Designing a minibinder against a bacterial SRPBCC family protein

The target is a bacterial protein of the SRPBCC family, possibly a single domain of it, and the binder is a 70-residue minibinder.

Target sequence: MKTKVVYVKSTFPSDIDSVFKLLTDVKTLQYIASPYALFKLIGDDKELVWSEGRTFSFLFKMFSFIPYGTHTIKVINFNKDEIYTNESNTHVPIWNHRIKLIDNGNGTTDYSDEVEIGAGWKTFIVWLWANCFYKHRQRKWLKLIKIRKVVK

Starting binder sequence: QSIAELLELFFEIIYPYTKSEKALDKFRDLIKNADNLSEDELIDKMMDIFDLIAASAADAADDDDDDDDD

Here is the predicted structure of the unmutated complex.
């Protein structure tokens, strides 16, 4: 299946350990995705923590009101150097997501999303939406980090 | 398949759920101009549209403010 890649990068004003800790919490996904997307975890919601080898399924809604079925996330790698997931839903069979973190050594972290998307004839439209979505996510990351600094 | 034709299909998916007329007008303008835009320009303009759609969804879901007055 032909694929198209999204790549979005930001520098976060936070150390890599703090960014990584936020990444371990499934609730971070819900915060940074809103309001472009709503992810409601299917199943037992005790201890919402990502871990390698686990598969998570979510009810997915575009803009919190357009139901789009079940989104499945299989966690392949989860460490400070790389988070890699194989994701899919009914409309998008290929959604391979790689997060990279780079410690700049000055209290900031380079964060990137690289997403391989394959949806057949829909690939361009999904790719266009995903570009907007991951740019939105990274804006929400900056807002989350700012909130955390104020509380601290 | 032109980019404009693909965006028309996308518009038909979003149209029934969107309450922002400003977003719909911008989307229609984007479709008209789509074949003349770079990928970066398409992304930027689509981002503006999605931000408006997202904002109108939040407004429609807004609860009564009385909770703040307690």
């Amino acid at each position: 299946m032909k694929t198209k890649v999204v790549y979005v990068k930001s520098t976060f004003p936070s150390d890599i350990d703090s960014v990584f800790k936020l990444l371990t919490d499934v609730k971070t996904l819900q915060y940074i995705a809103s309001p472009y997307a709503l992810f409601k975890l299917i199943g037992d919601d005790k201890e919402l923590v990502w871990s390698e080898g686990r598969t998570f399924s979510f009810l997915f809604k575009m803009f919190s009101f357009i139901p789009y079925g079940t989104h499945t996330i299989k966690v392949i790698n989860f460490n400070k150097d790389e988070i890699y997931t194989n994701e899919s839903n009914t409309h998008v069979p290929i959604w391979n997501h790689r997060i990279k973190l780079i410690d700049n050594g000055n209290g900031t972290t380079d964060y990137s999303d690289e997403v391989e998307i394959g949806a057949g004839w829909k690939t361009f439209i999904v790719w266009l939406w995903a570009n907007c979505f991951y740019k939105h996510r990274q804006r929400k990351w900056l807002k989350l980090i700012k909130i955390r600094k104020v509380v601290k | 398949q032109s980019i404009a034709e693909l965006l028309e299909l996308f518009f038909e998916i979003i149209y029934p759920y969107t309450k922002s007329e400003k977003a719909l007008d911008k989307f229609r303008d984007l479709i008209k101009n789509a074949d003349n835009l770079s990928e970066d320009e398409l992304i930027d303009k689509m981002m503006d549209i999605f931000d408006l759609i997202a904002a109108s969804a939040a407004d429609a879901a807004d609860d009564d403010d009385d909770d703040d007055d307690d």

The target's site combines a helical face, with F124, I125, W127, L128 and C132, and loops bearing P35, Y36, F63 and W121. Nearby lie F65, I66 and the positively charged K4, K135 and R139. The starting binder, our first lead, meets this surface with helices 1 and 3. All structures and binding outcomes here are computed, not measured.

1. Q: What do the mutations L7->R, F10->V and D51->K do to the starting binder? A: They are predicted to be very harmful, and no reliable bound structure emerges. In the current lead, L7 grazes target I125 and L128, F10 rests on I125, and D51 forms a hydrogen bond with target Y36 and a salt bridge with R139. Lysine at 51 could repel R139, while the other mutations remove hydrophobic surface from helix 1. Their effects cannot be separated.

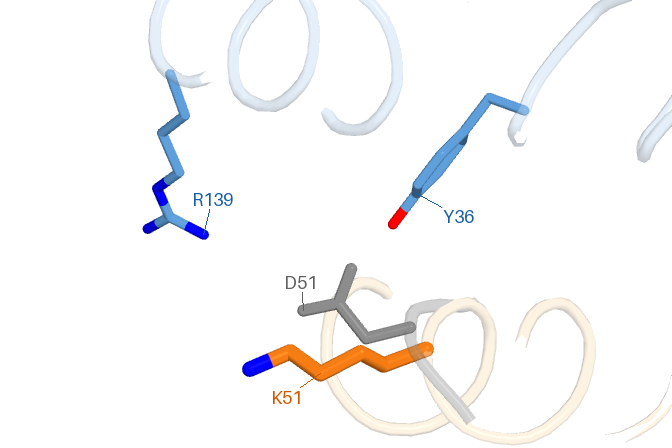
D51->K beside target Y36 and R139, with the old side chain gray, the new one orange and target residues blue. Only one of the repeated predictions is pictured each time, with dashes for its possible hydrogen bonds; the discussion ignores those that don't recur across predictions.

2. Q: How does Y17->H, in helix 1, compare with the current lead? A: It is predicted to be harmless, with no clear gain, so the lead stays. Histidine lies against target F65 and I66 just as tyrosine does, and binder F10 picks up target M62. A smaller, more polar ring apparently serves this patch about equally well.

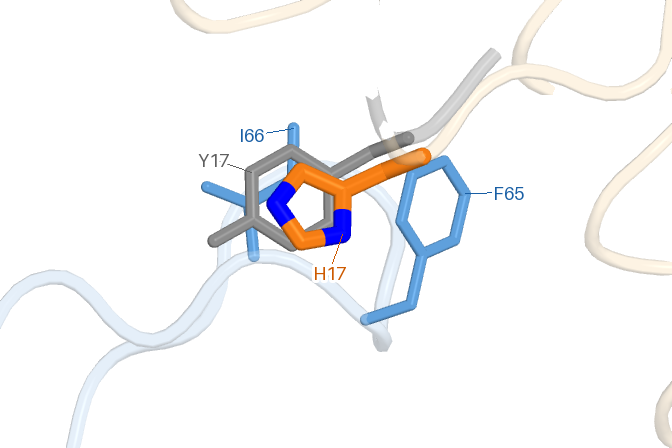
Y17->H with target F65 and I66.

3. Q: What follows from L7->F, I14->T and A57->D together? A: The design is expected to be a much weaker binder. F7 sits more fully on target I125 and L128 than leucine does, T14 brushes target I66 instead of M62, and D57 keeps alanine's contact with target F65. Meanwhile binder L6 loses target F124, and binder A54 loses target F63. A charge against an aromatic ring may be costly, but no mutation is isolated here.

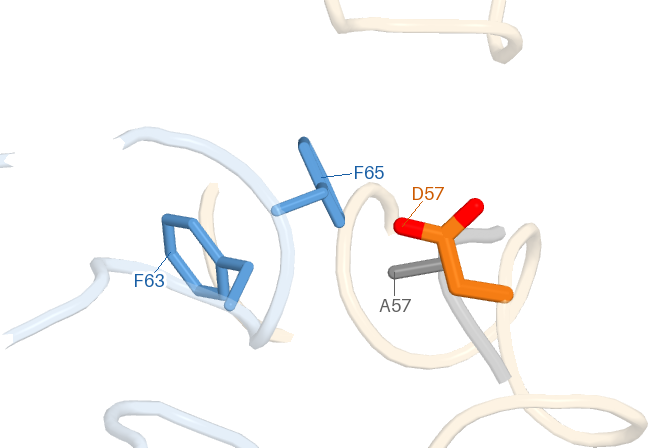
A57->D with target F63 and F65.

4. Q: What about A57->S alone, in helix 3? A: This mutation is predicted to be harmless, and the current lead is unchanged. Serine still touches target F65 and adds a hydrogen bond to the backbone of target F63. That bond may only repay the cost of taking the hydroxyl out of water.

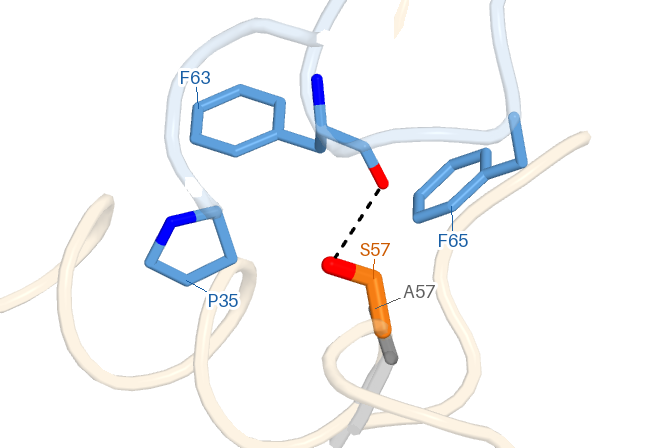
A57->S with target P35, F63 and F65.

5. Q: How does helix 3 respond to E39->R, I43->V and D51->W? A: The combination is predicted to be severely harmful, leaving the binder's placement uncertain. In the current lead, E39 pairs with target K4 and leans on W127, while I43 nestles among target W127, L128, N131 and K135. The mutations shorten that hydrophobic side chain and remove the acidic partners of both K4 and R139. Any of these could contribute.

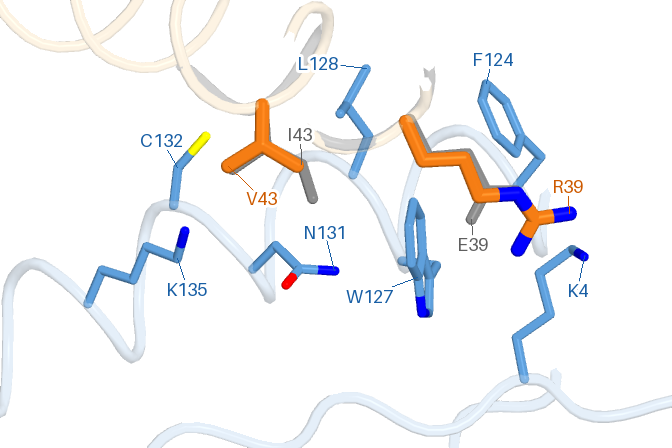
I43->V and E39->R with target K4, F124, W127, L128, N131, C132 and K135.

6. Q: What happens with L7->E by itself? A: A far weaker binder is expected. Leucine only skims target I125 and L128, and glutamate makes no lasting contact. Binder I3 and L6 lose target F124 and binder F10 loses I125, while binder S2 and L9 take up those target residues. Helix 1 seems to reseat itself, perhaps to keep the charge off a hydrophobic face. Even a lightly touching position can matter.

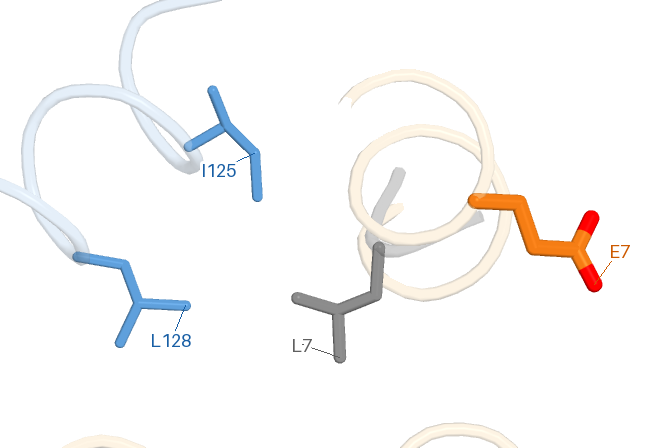
L7->E with target I125 and L128.

7. Q: What is the effect of F10->V, Y17->V and I53->Y? A: Together they are predicted to be harmful. V10 still reaches target I125, but V17 holds only F65 and gives up I66. In helix 3, Y53 fails to keep isoleucine's contact with target F63, binder M46 loses target C132, and binder A57 loses F65. Thinner hydrophobic coverage is a plausible cause, though it cannot be pinned on one mutation.

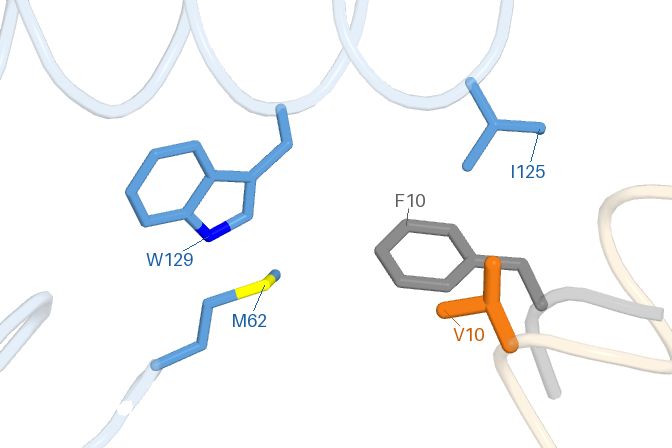
F10->V with target M62, I125 and W129.

8. Q: How do M46->F, M47->L and F50->W fare in the middle of helix 3? A: This design is expected to be a weaker binder. F46 keeps target L128 and C132, and W50 keeps target Y36, F63, W129 and C132. L47 retains C132 but loses target K135 and H136. Farther along, binder A54 and A57 part from target F63 and F65, which suggests that the larger rings prop the helix away.

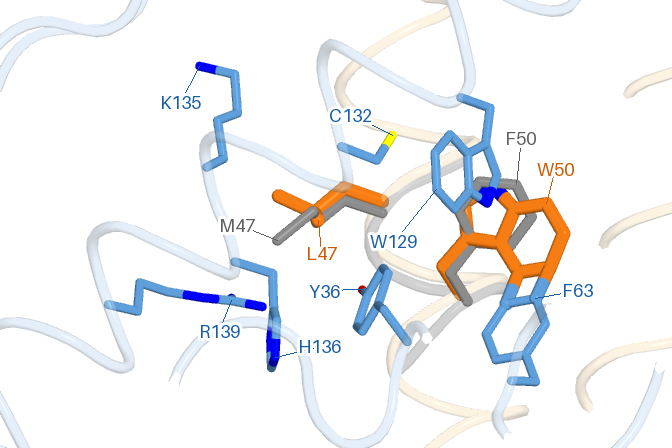
F50->W and M47->L with target Y36, F63, W129, C132, K135, H136 and R139.

9. Q: What results from L7->K, E39->A and M47->F? A: The set is predicted to be very harmful. F47 adds target Y36 and R139 to methionine's partners, but A39 loses the salt bridge to target K4 and hardly reaches W127. K7 finds no stable contact, and helix 1 loses the same contacts with target F124 and I125 as in design 6. The repetition suggests that either charge suits position 7 poorly.

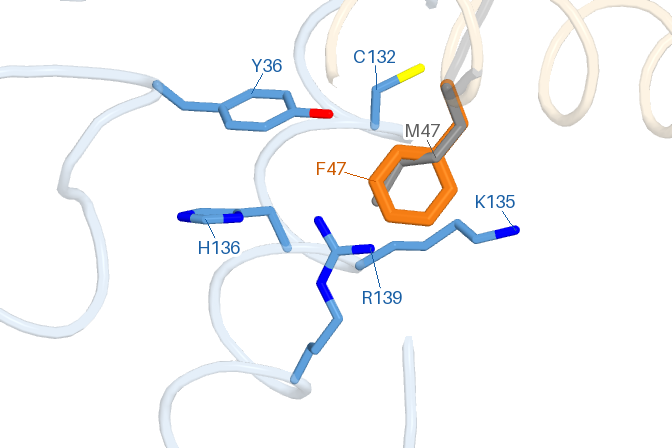
M47->F with target Y36, C132, K135, H136 and R139.

10. Q: Does I14->M, in helix 1, alter the prediction? A: It is predicted to be harmless, without displacing the current lead. Isoleucine only brushes target M62, whereas the longer, flexible methionine settles against target F63 and I66. The contacts do not explain why this fuller packing brings no gain.

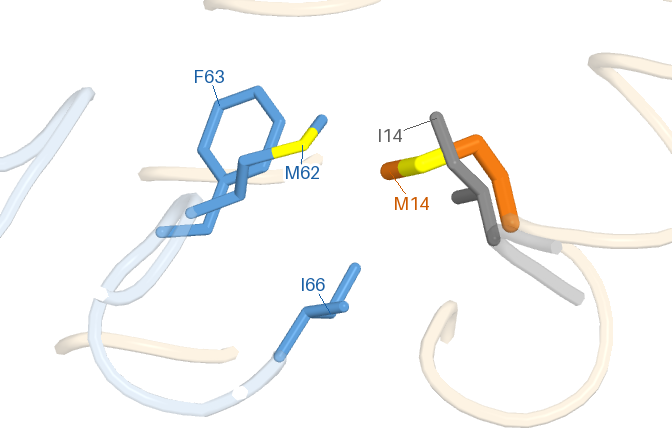
I14->M with target M62, F63 and I66.

11. Q: What does M47->L do on its own? A: Predicted binding is about the same, so the current lead stands. Leucine keeps target C132 and K135 and lets go of H136, a contact that appears dispensable. The decline in design 8 therefore probably involves M46->F, F50->W or the combination.

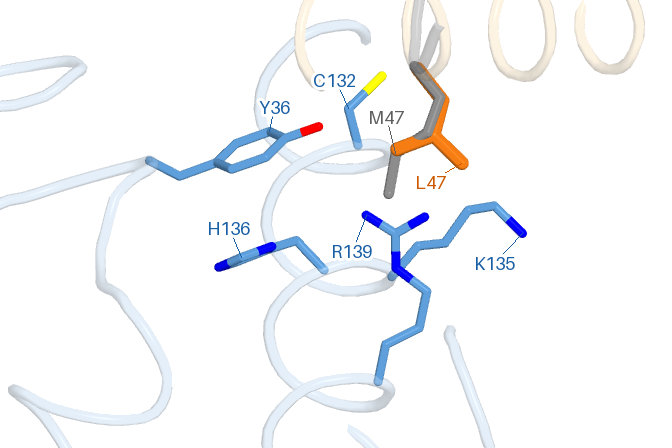
M47->L with target Y36, C132, K135, H136 and R139.

12. Q: How do L42->I, F50->L and D65->W compare with the current lead? A: The design is expected to be a stronger binder and becomes the current lead, with all three mutations carried forward. I42 presses on target L128, which leucine only grazes. L50 keeps target Y36, F63 and C132 but releases W129, and contact with target P35 passes from binder A54 to A58. In helix 4, neither D65 nor W65 touches the target consistently here. Helix 3 may seat better with a smaller residue at 50, but the credit cannot be divided.

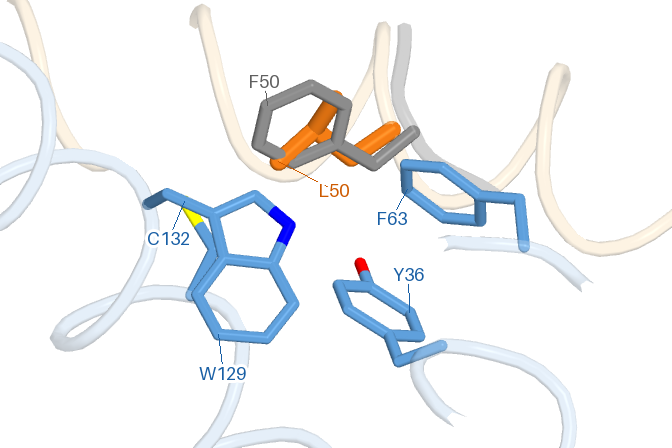
F50->L with target Y36, F63, W129 and C132.

13. Q: Starting from this lead, what do E39->Y, L50->W and A61->Y do? A: They are predicted to be strongly harmful. Y39 lies on target F124 and W127 but has no salt bridge to K4. W50 regains target W129, and Y61 in helix 4 newly reaches target S64. The binder shifts, however: its I43 leaves target W127, and its A54 leaves target Y36 and F63. A54 also loses F63 in design 8, hinting that tryptophan crowds position 50.

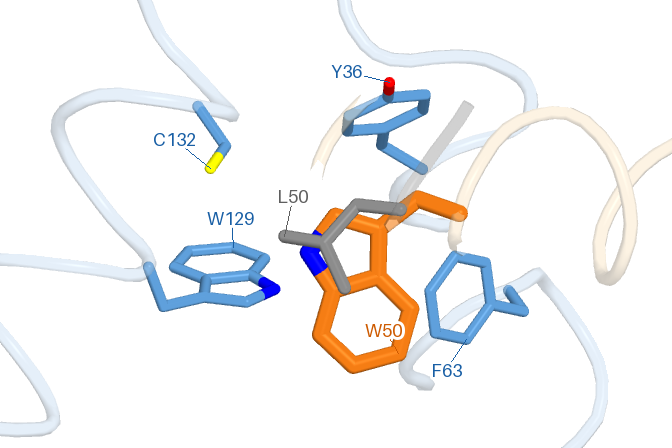
L50->W with target Y36, F63, W129 and C132.

14. Q: What comes of I3->L, E39->T and D51->L? A: A much weaker binder is expected, and no dependable complex is predicted. In the current lead, I3 rests on target F124, E39 pairs with target K4, and D51 bonds to target Y36 and R139. Threonine and leucine cannot form those salt bridges. Their loss seems a likelier cause than the conservative change at 3, though this is untested.

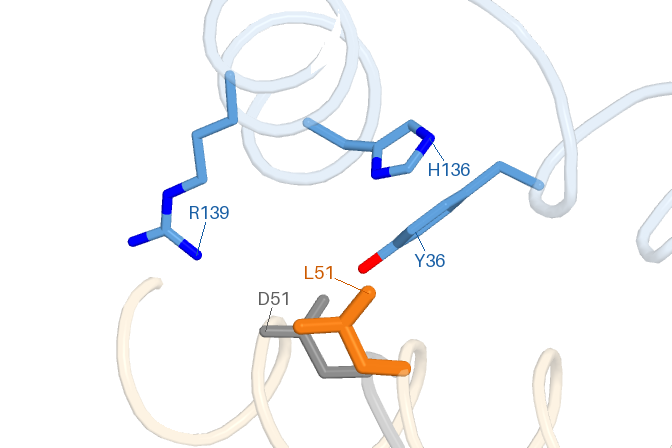
D51->L with target Y36, H136 and R139.

15. Q: What does L9->W do in helix 1? A: It is predicted to be helpful, and the design becomes the current lead. Leucine touches only target W121, while tryptophan spreads across W121, K122 and I125. Its broad ring probably buries more nonpolar surface, including the hydrocarbon part of the lysine. The gain comes even though binder F10 loses a contact with target W129.

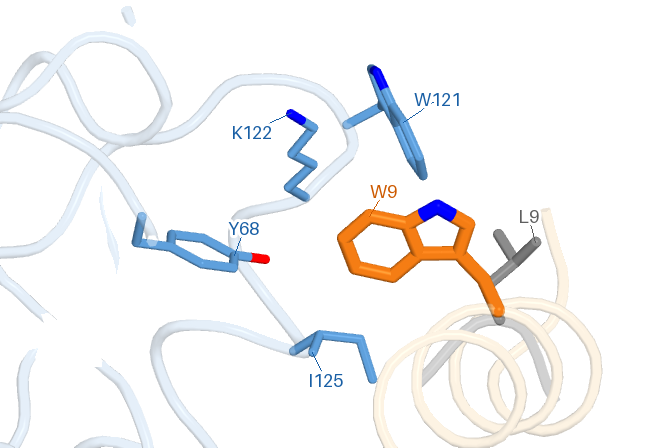
L9->W with target Y68, W121, K122 and I125.

16. Q: How do I13->L, I14->V and A58->D affect this lead? A: They are predicted to be harmless, with no clear benefit, and are not kept. L13 brushes target M62 and Y68 as well as I66, while V14 still grazes I66 but no longer M62. Loop position 58 has no consistent contact before or after. These positions seem peripheral enough to accept such changes.

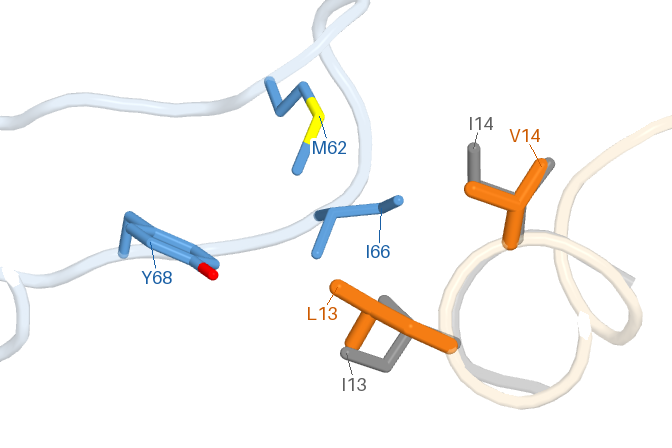
I13->L and I14->V with target M62, I66 and Y68.

The best design overall is design 15, which carries L9->W, L42->I, F50->L and D65->W. It is expected to be a stronger binder than the start, and its interface is predicted with confidence. In this complex, binder W65 does rest on target Y31.

Final binder sequence: QSIAELLEWFFEIIYPYTKSEKALDKFRDLIKNADNLSEDEIIDKMMDILDLIAASAADAADDDWDDDDD

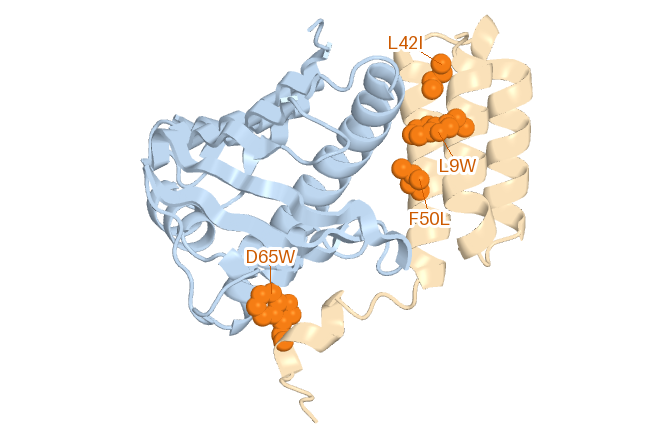
The final complex, with the target pale blue, the binder pale orange and side chains that differ from the start as orange spheres.

For this target, the predictions favor a broad hydrophobic face flanked by acidic residues. On helix 1, binder I3, L6, L7, W9 and F10 cover target W121, F124 and I125. Tryptophan at 9 is the only gain traced to a single mutation, and position 7 is best kept uncharged. At 17, either tyrosine or histidine suits target F65 and I66.

On helix 3, the predictions favor moderately sized nonpolar side chains at 42, 43, 46, 47, 50 and 53, against target W127, L128, C132, Y36 and F63, with small residues at 54 and 57. They also favor keeping binder E39 and D51 opposite target K4 and R139. Every design that replaces either is expected to be a much weaker binder, though each carries other mutations too. Avoid charge at 7, treat tryptophan at 50 with suspicion, and do not assume that an added contact improves predicted binding.